Target, a PX domain-containing protein from Peronosporaceae: MLPNLSNTCQLQLLIPVSIEPAWVSSRRQALLDLKTILSVRVSSRKGKGRNAVYTVEVFCNCLSESSTRPLKAAVRTEKTLSDFGQLRRDIYDTAWSAHEHVHCEFCTGLVELYVLGSADPEALVLRLLGEERALRKLTKLLNDLLTLTVRNSSTDGRSVCSGQAHIPQTLYSFLFDITPA

Starting design, a 92-residue minibinder: GPHFEDINLFGDDAEDGLMNYLLVEAMELSGESFTFDLLADFVNDPKFEKFVEKTLKKLRKMKKKDQKKAMKKYVKQAKKRLLKFKKMKAAQ

A model of the two together, with the target as the first chain:
């Protein structure tokens, strides 16, 4: 539909020579990939207690090239409650420590989610819940994290805090099952 | 156990946080051991779920200083429920 604007875009890419810190490129790519996600679902559990393994499904619109039928999960991974707990703690710790006093809007939302809005996956009660309740709570956790990470992220990379710099990659690595550097 | 965190009574998952606190504190106060399966049955029991829900509603209506005092009472009630449940399961 739109005319080809590649010359304008290529001009930006051809400007030399910034030696960017590695997190700038990683953040940009992670945000692009996270923005393609329509939803995340924790769809099943195998086992019980501390050793239970949960299936996490990511549904993206970038895989809808043949869009005549319902979307299939782009990625399926397996995670334990410890994995969810680590994700939740890592995002919180990064957001909290990014500021000494007044947190930016991005970090405030994520800190508040930890304190006010999300179940602790490593709490004893979470290990004891029946499957349907556990799946629902973990699904809510992931979609809340996704919403907050994508909604409030700055497009201007020059003035982002360390929370905005690193949290997109942390969430991306979890959802797409990629070992972080 | 209850090294713990202040329960956020007004968060989206307040009921789960309260349930976790009451369970852990009741277990510690009792001094007894409990199997995983017993605890899972107790936590998913509708009577305990209703107790937690009612307790949360009562706590939300109190001033913060009164909440701490009332919590001690609710932990004792949770302990009594847990021990009764354990006896009932043993008698099967």

The site on the target centres on a hydrophobic patch formed by the helical residues Leu124, Val125 and Leu128. Around it lie the positively charged Lys48, Arg127, Arg133, Lys137 and Lys140, along with Leu116 and the loop from Gly117 to Ala119. The binder meets this surface with an N-terminal loop and three helices.

Every structure and outcome here is computed, and none has been tested by experiment. Each variant is built on the best design so far, called the incumbent, and compared with it.

## Variant 1: positions 27 and 39

What happens when the starting design takes M27Q in helix 1 and L39I in helix 2?

Prediction: The pair is severely damaging. In the incumbent, Met27 rests against the target's Leu124 and Leu39 against its Leu128, but the variant cannot be placed on the target with confidence. A polar amide may suit the first leucine poorly, and a side chain branched near the backbone may fit the second badly. Either edit could be responsible, and neither is kept.

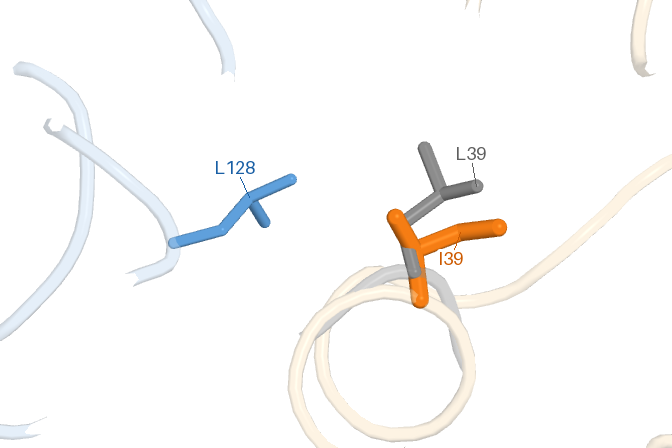
L39I beside the target's Leu128, with the old side chain gray, the new one orange and target residues blue. These views use one predicted model apiece and draw its polar contacts as dashes; the text goes by what most predictions agree on, which may be fewer bonds.

## Variant 2: positions 13 and 19

How does the binder fare with D13E in its loop and M19G in helix 1?

Prediction: Affinity decreases. Glu13 keeps the salt bridge to the target's Lys137 but shifts toward Gly117, losing the packing and backbone hydrogen bond that Asp13 has with Ala119. Gly19, lacking a side chain, hardly reaches the target's Val125, which Met19 covers. Binder Asn44 gains a hydrogen bond to Arg133, while the salt bridges from binder Asp12 to Lys140 and Asp16 to Arg133 disappear. The cost cannot be divided between the edits, and both are dropped.

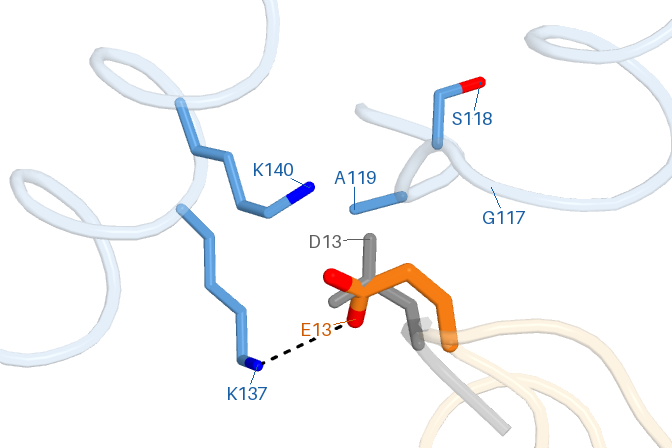
D13E with the target's Gly117, Ser118, Ala119, Lys137 and Lys140.

## Variant 3: position 12

What does D12N, which removes a charge from the binder's loop, do?

Prediction: The edit is tolerated, with little change either way. Asp12 forms a salt bridge with the target's Lys140, lies against Gly117 and shares a backbone hydrogen bond with Leu116. Asn12 only grazes Gly117 and Lys140. These contacts seem to contribute little, perhaps because water competes for polar groups on a loop. The incumbent stays.

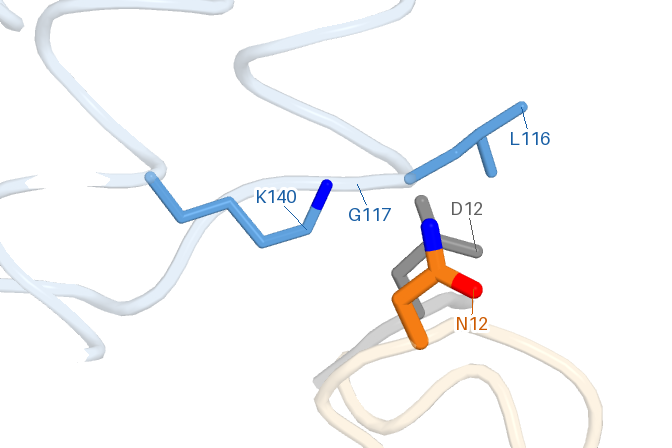
D12N near the target's Leu116, Gly117 and Lys140.

## Variant 4: positions 24 and 37

What follows from combining V24I in helix 1 with D37G in helix 2?

Prediction: The effect is negative. Ile24 sits against the target's Leu124, which the shorter Val24 scarcely reaches, but Gly37 gives up the salt bridge from Asp37 to the target's Lys48. Glycine also tends to destabilize helices. Those costs may outweigh the added packing, though the edits are not separated. Neither is carried forward.

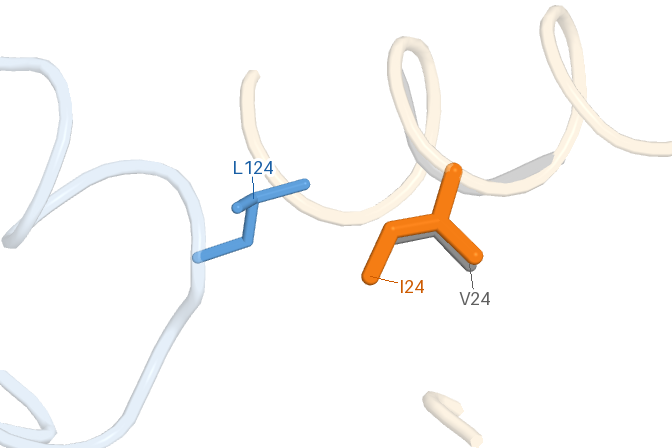
V24I next to the target's Leu124.

## Variant 5: position 36

How does F36L, a smaller hydrophobic residue in helix 2, affect the design?

Prediction: It impairs binding. The ring of Phe36 spans the target's Lys48, Gly49, Arg127 and Leu128, whereas Leu36 just brushes Leu128. Binder Ala40 now settles against Leu128, evidently without making up the difference. Leucine appears to surrender the ring's broad contact while offering nothing to the charged residues nearby. The incumbent is unchanged.

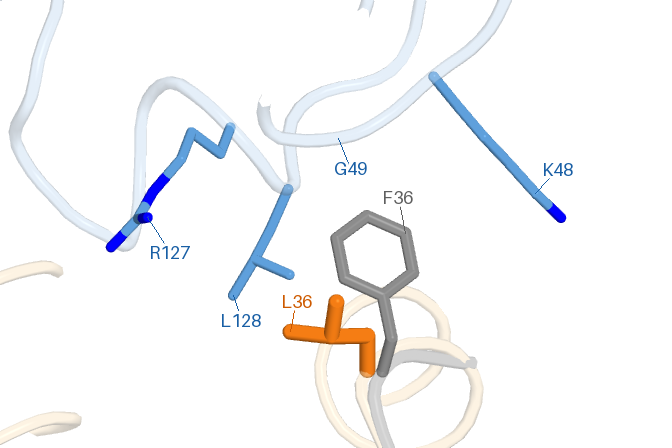
F36L among the target's Lys48, Gly49, Arg127 and Leu128.

## Variant 6: position 43

What is the result of V43F, further along helix 2?

Prediction: Affinity decreases sharply. Binder Val43 nestles against the target's Leu128, and with Phe43 no reliable bound arrangement emerges. Both residues are hydrophobic, so size is the likely problem: a rigid ring may not fit where a compact valine does. The edit is discarded.

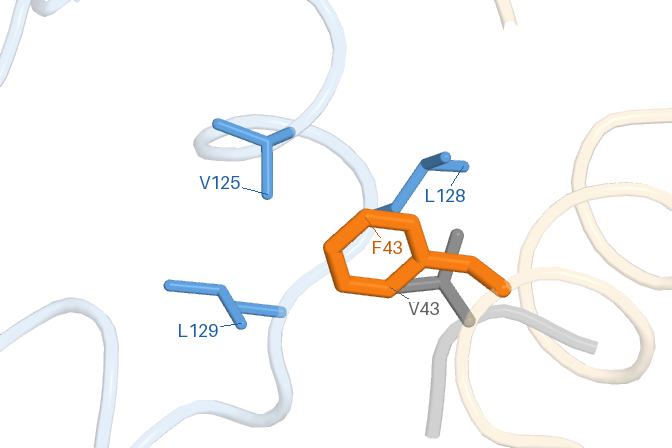
V43F with the target's Val125, Leu128 and Leu129.

## Variant 7: position 40

What comes of A40V, one helical turn before position 43?

Prediction: The edit is damaging. Binder Ala40 makes only slight contact with the target's Leu128, and Val40 packs against it, so the contacts alone do not explain the loss. Valine favors helices less than alanine does, and its bulk might disturb the neighbouring fit. The starting design remains the incumbent.

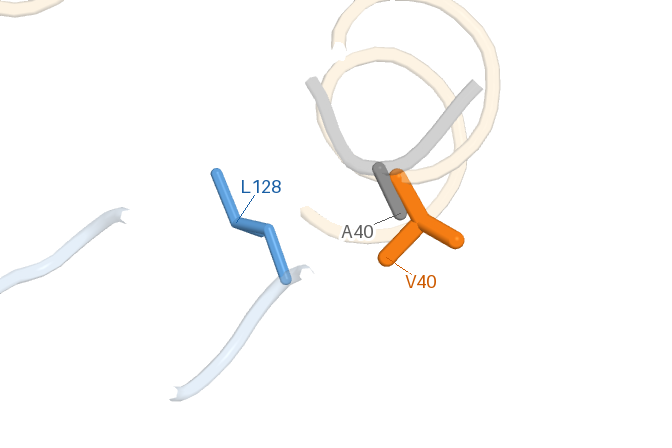
A40V beside the target's Leu128.

## Variant 8: position 36

How does F36E, which replaces an aromatic ring with an acid, turn out?

Prediction: It improves binding. Glu36 gives up the ring's packing on the target's Lys48, Gly49, Arg127 and Leu128, and forms a salt bridge with Arg127. Leucine also loses that packing but does worse, which suggests that the charge pairing is what pays here. This position borders positively charged residues, a natural setting for a carboxylate. The F36E design becomes the incumbent.

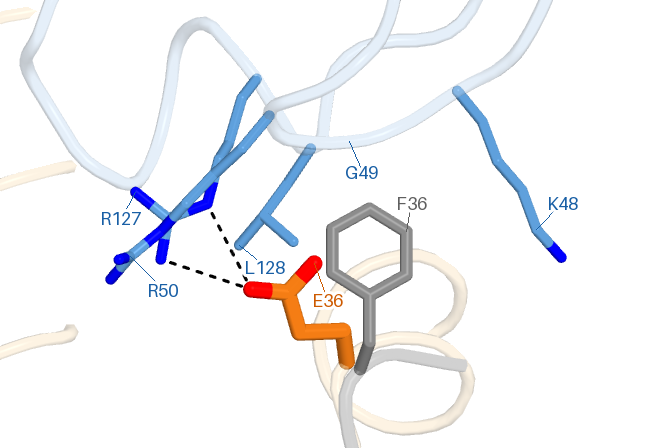
F36E with the target's Lys48, Gly49, Arg50, Arg127 and Leu128.

## Variant 9: position 19

With Glu36 in place, what does M19R do in helix 1?

Prediction: The effect is strongly negative. Arg19 still lies against the target's Val125, as Met19 does, but brings a positive charge close to the target's Arg133. Binder Asp16 loses its salt bridge to that arginine, although Asp13 gains a hydrogen bond to the backbone of Ser118. Repulsion and the broken charge pair probably account for the result. Met19 is retained.

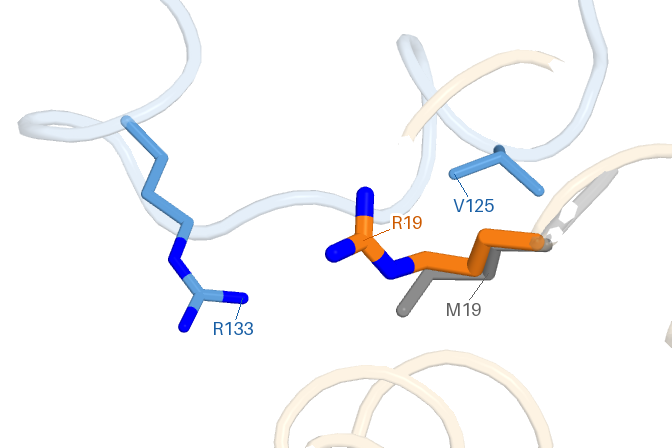
M19R near the target's Val125 and Arg133.

## Variant 10: position 23

How does the design respond to L23Q, a turn further along helix 1?

Prediction: Binding is greatly impaired. Binder Leu23 packs against the target's Leu124, while the glutamine variant yields no trustworthy model of the complex. An amide pressed against a leucine would shed water without finding a hydrogen-bond partner, a plausible reason for the loss. The incumbent stands.

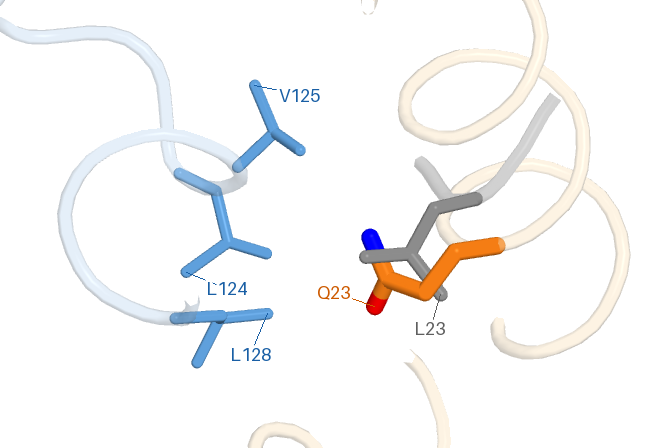
L23Q with the target's Leu124, Val125 and Leu128.

## Variant 11: positions 37 and 43

What happens when D37E and V43I each add one carbon to helix 2?

Prediction: Affinity decreases. Glu37 keeps the negative charge but has no lasting contact with the target, so the salt bridge to Lys48 is lost. Ile43 touches the target's Val125 as well as Leu128. The missing bridge, crowding at position 43, or both could be the cause. The edits are set aside.

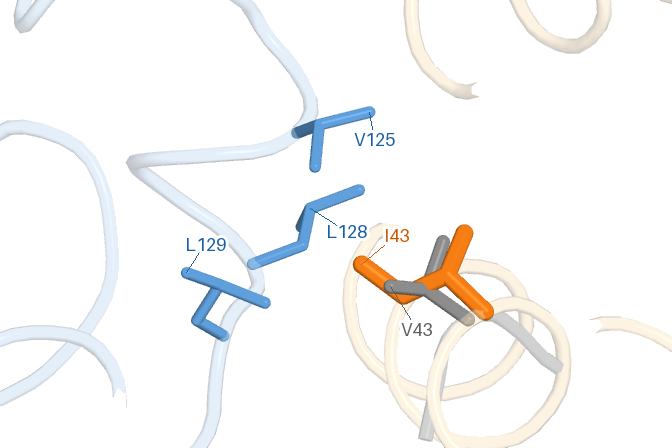
V43I with the target's Val125, Leu128 and Leu129.

## Variant 12: positions 12 and 49

What is the effect of D12E in the loop together with E49Q in helix 3?

Prediction: The effect is about neutral. Glu12 preserves the packing and salt bridge that Asp12 has with the target's Lys140. Gln49 loses the salt bridge from Glu49 to the target's Arg133 and is left at the edge of contact. Unless the edits offset each other, that bridge adds little. The incumbent is kept.

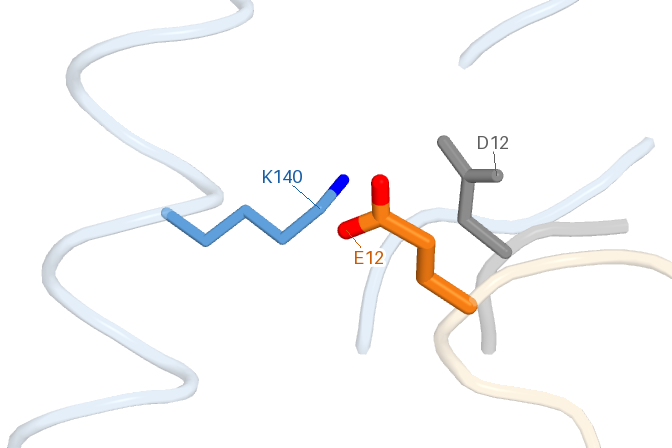
D12E beside the target's Lys140.

## Variant 13: position 49

What does E49Y do on its own?

Prediction: The edit is tolerated, leaving affinity essentially level. Binder Tyr49 replaces the salt bridge with packing against the target's Arg133. Aromatic rings often lie favorably against arginine, and this single edit indicates that position 49 does not need a negative charge. With no clear gain, it is not adopted.

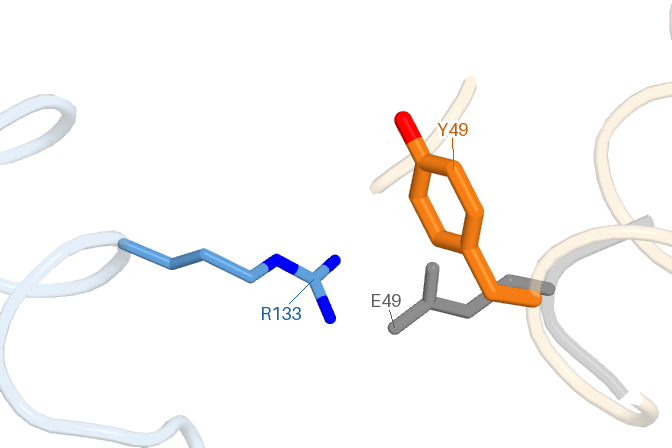
E49Y next to the target's Arg133.

## Variant 14: positions 17 and 49

How do G17S in helix 1 and E49N in helix 3 fare together?

Prediction: The pair is advantageous. Binder Asn49 forms a hydrogen bond with the target's Arg133 in place of the salt bridge, while Asp13 loses its hydrogen bond to the backbone of Ala119. Neither Gly17 nor Ser17 makes sustained contact with the target, so the contacts offer no obvious explanation. Serine might steady helix 1, or the shorter amide might sit well beside Arg133, but neither edit can be credited alone. Both join F36E in the new incumbent.

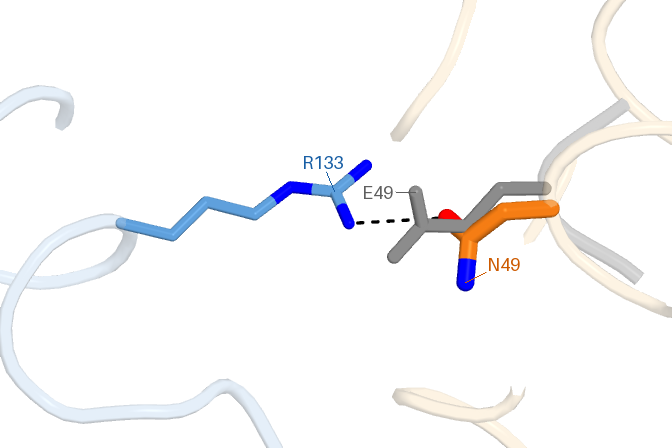
E49N next to the target's Arg133.

## Variant 15: position 23

What does L23I, an exchange between isomers, do to this incumbent?

Prediction: It impairs binding. Ile23 only skims the target's Leu124 and Val125, where Leu23 packs against Leu124, and binder Asp13 loses its packing on Ser118. Isoleucine branches closer to the backbone and probably cannot present its bulk in the same place. Taken with the larger loss for glutamine, this suggests that both hydrophobicity and shape matter. Leu23 stays.

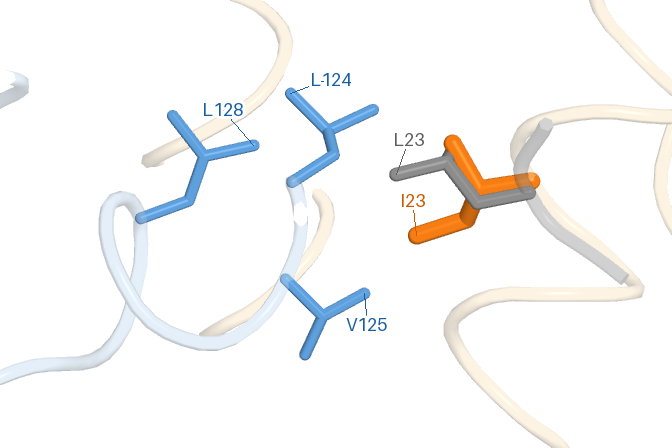
L23I with the target's Leu124, Val125 and Leu128.

## Variant 16: positions 12 and 20

What results from D12Q in the loop and N20D in helix 1?

Prediction: Affinity decreases. Gln12 trades the salt bridge and packing with the target's Lys140 for a hydrogen bond. Asp20, like Asn20, hydrogen-bonds to the backbone of the target's Leu124 and Val125 and rests on Val125, while binder Asp13 slips off Ser118. Since a neutral residue at position 12 is tolerated in an earlier design, suspicion falls on placing a charge against the hydrophobic patch, though N20D is not tested alone. Neither edit is kept.

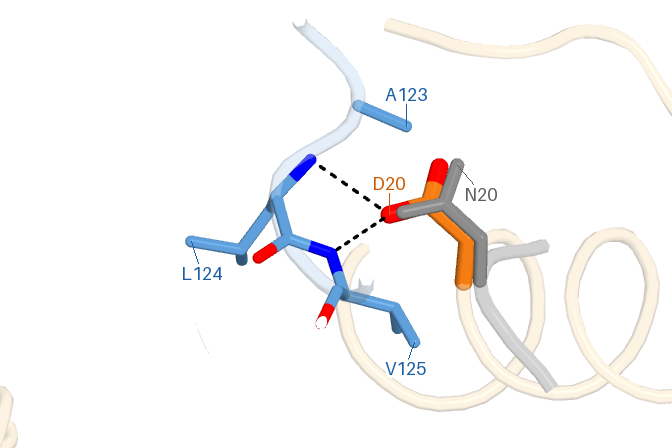
N20D with the target's Ala123, Leu124 and Val125.

## The final design and the site

The best design overall is variant 14, carrying G17S, F36E and E49N: GPHFEDINLFGDDAEDSLMNYLLVEAMELSGESFTEDLLADFVNDPKFNKFVEKTLKKLRKMKKKDQKKAMKKYVKQAKKRLLKFKKMKAAQ

Its interface is modelled with confidence, and it is predicted to bind far better than the starting design.

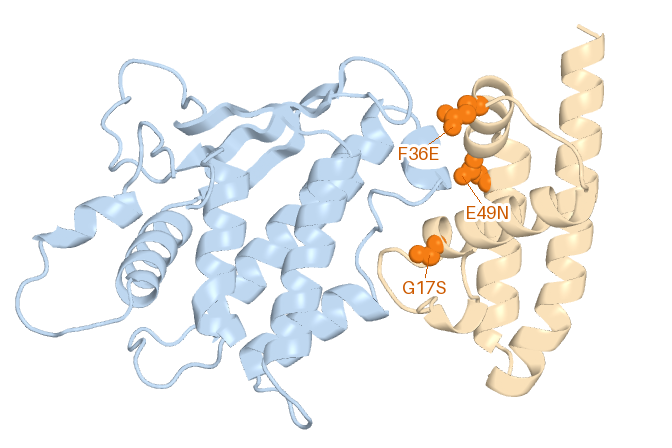
The final complex, with the target pale blue, the binder pale orange and the side chains that differ from the start as orange spheres.

The predictions favor a closely fitted hydrophobic centre. Binder Met19 covers the target's Val125, Leu23 and Met27 cover Leu124, and Leu39, Ala40 and Val43 cover Leu128. Single edits support methionine at 19, leucine at 23, a small residue at 40 and a compact one at 43, while the evidence for 27 and 39 comes only from a paired change. Binder Asn20 and Asn44 add hydrogen bonds to the target's backbone.

Around that centre, the predictions favor acids facing the target's positive charges: Glu36 at Arg127, Asp16 at Arg133 and Lys137, and Asp13 at Lys137. Both variants that replace binder Asp37 fare worse, though each has a second edit. Positions 12 and 49 are more permissive, and Asn49 is favored in combination with Ser17. The predictions argue against a polar or differently branched residue at 23, extra bulk at 40 or 43, a positive charge at 19 beside the target's Arg133 and, less certainly, a negative charge at 20.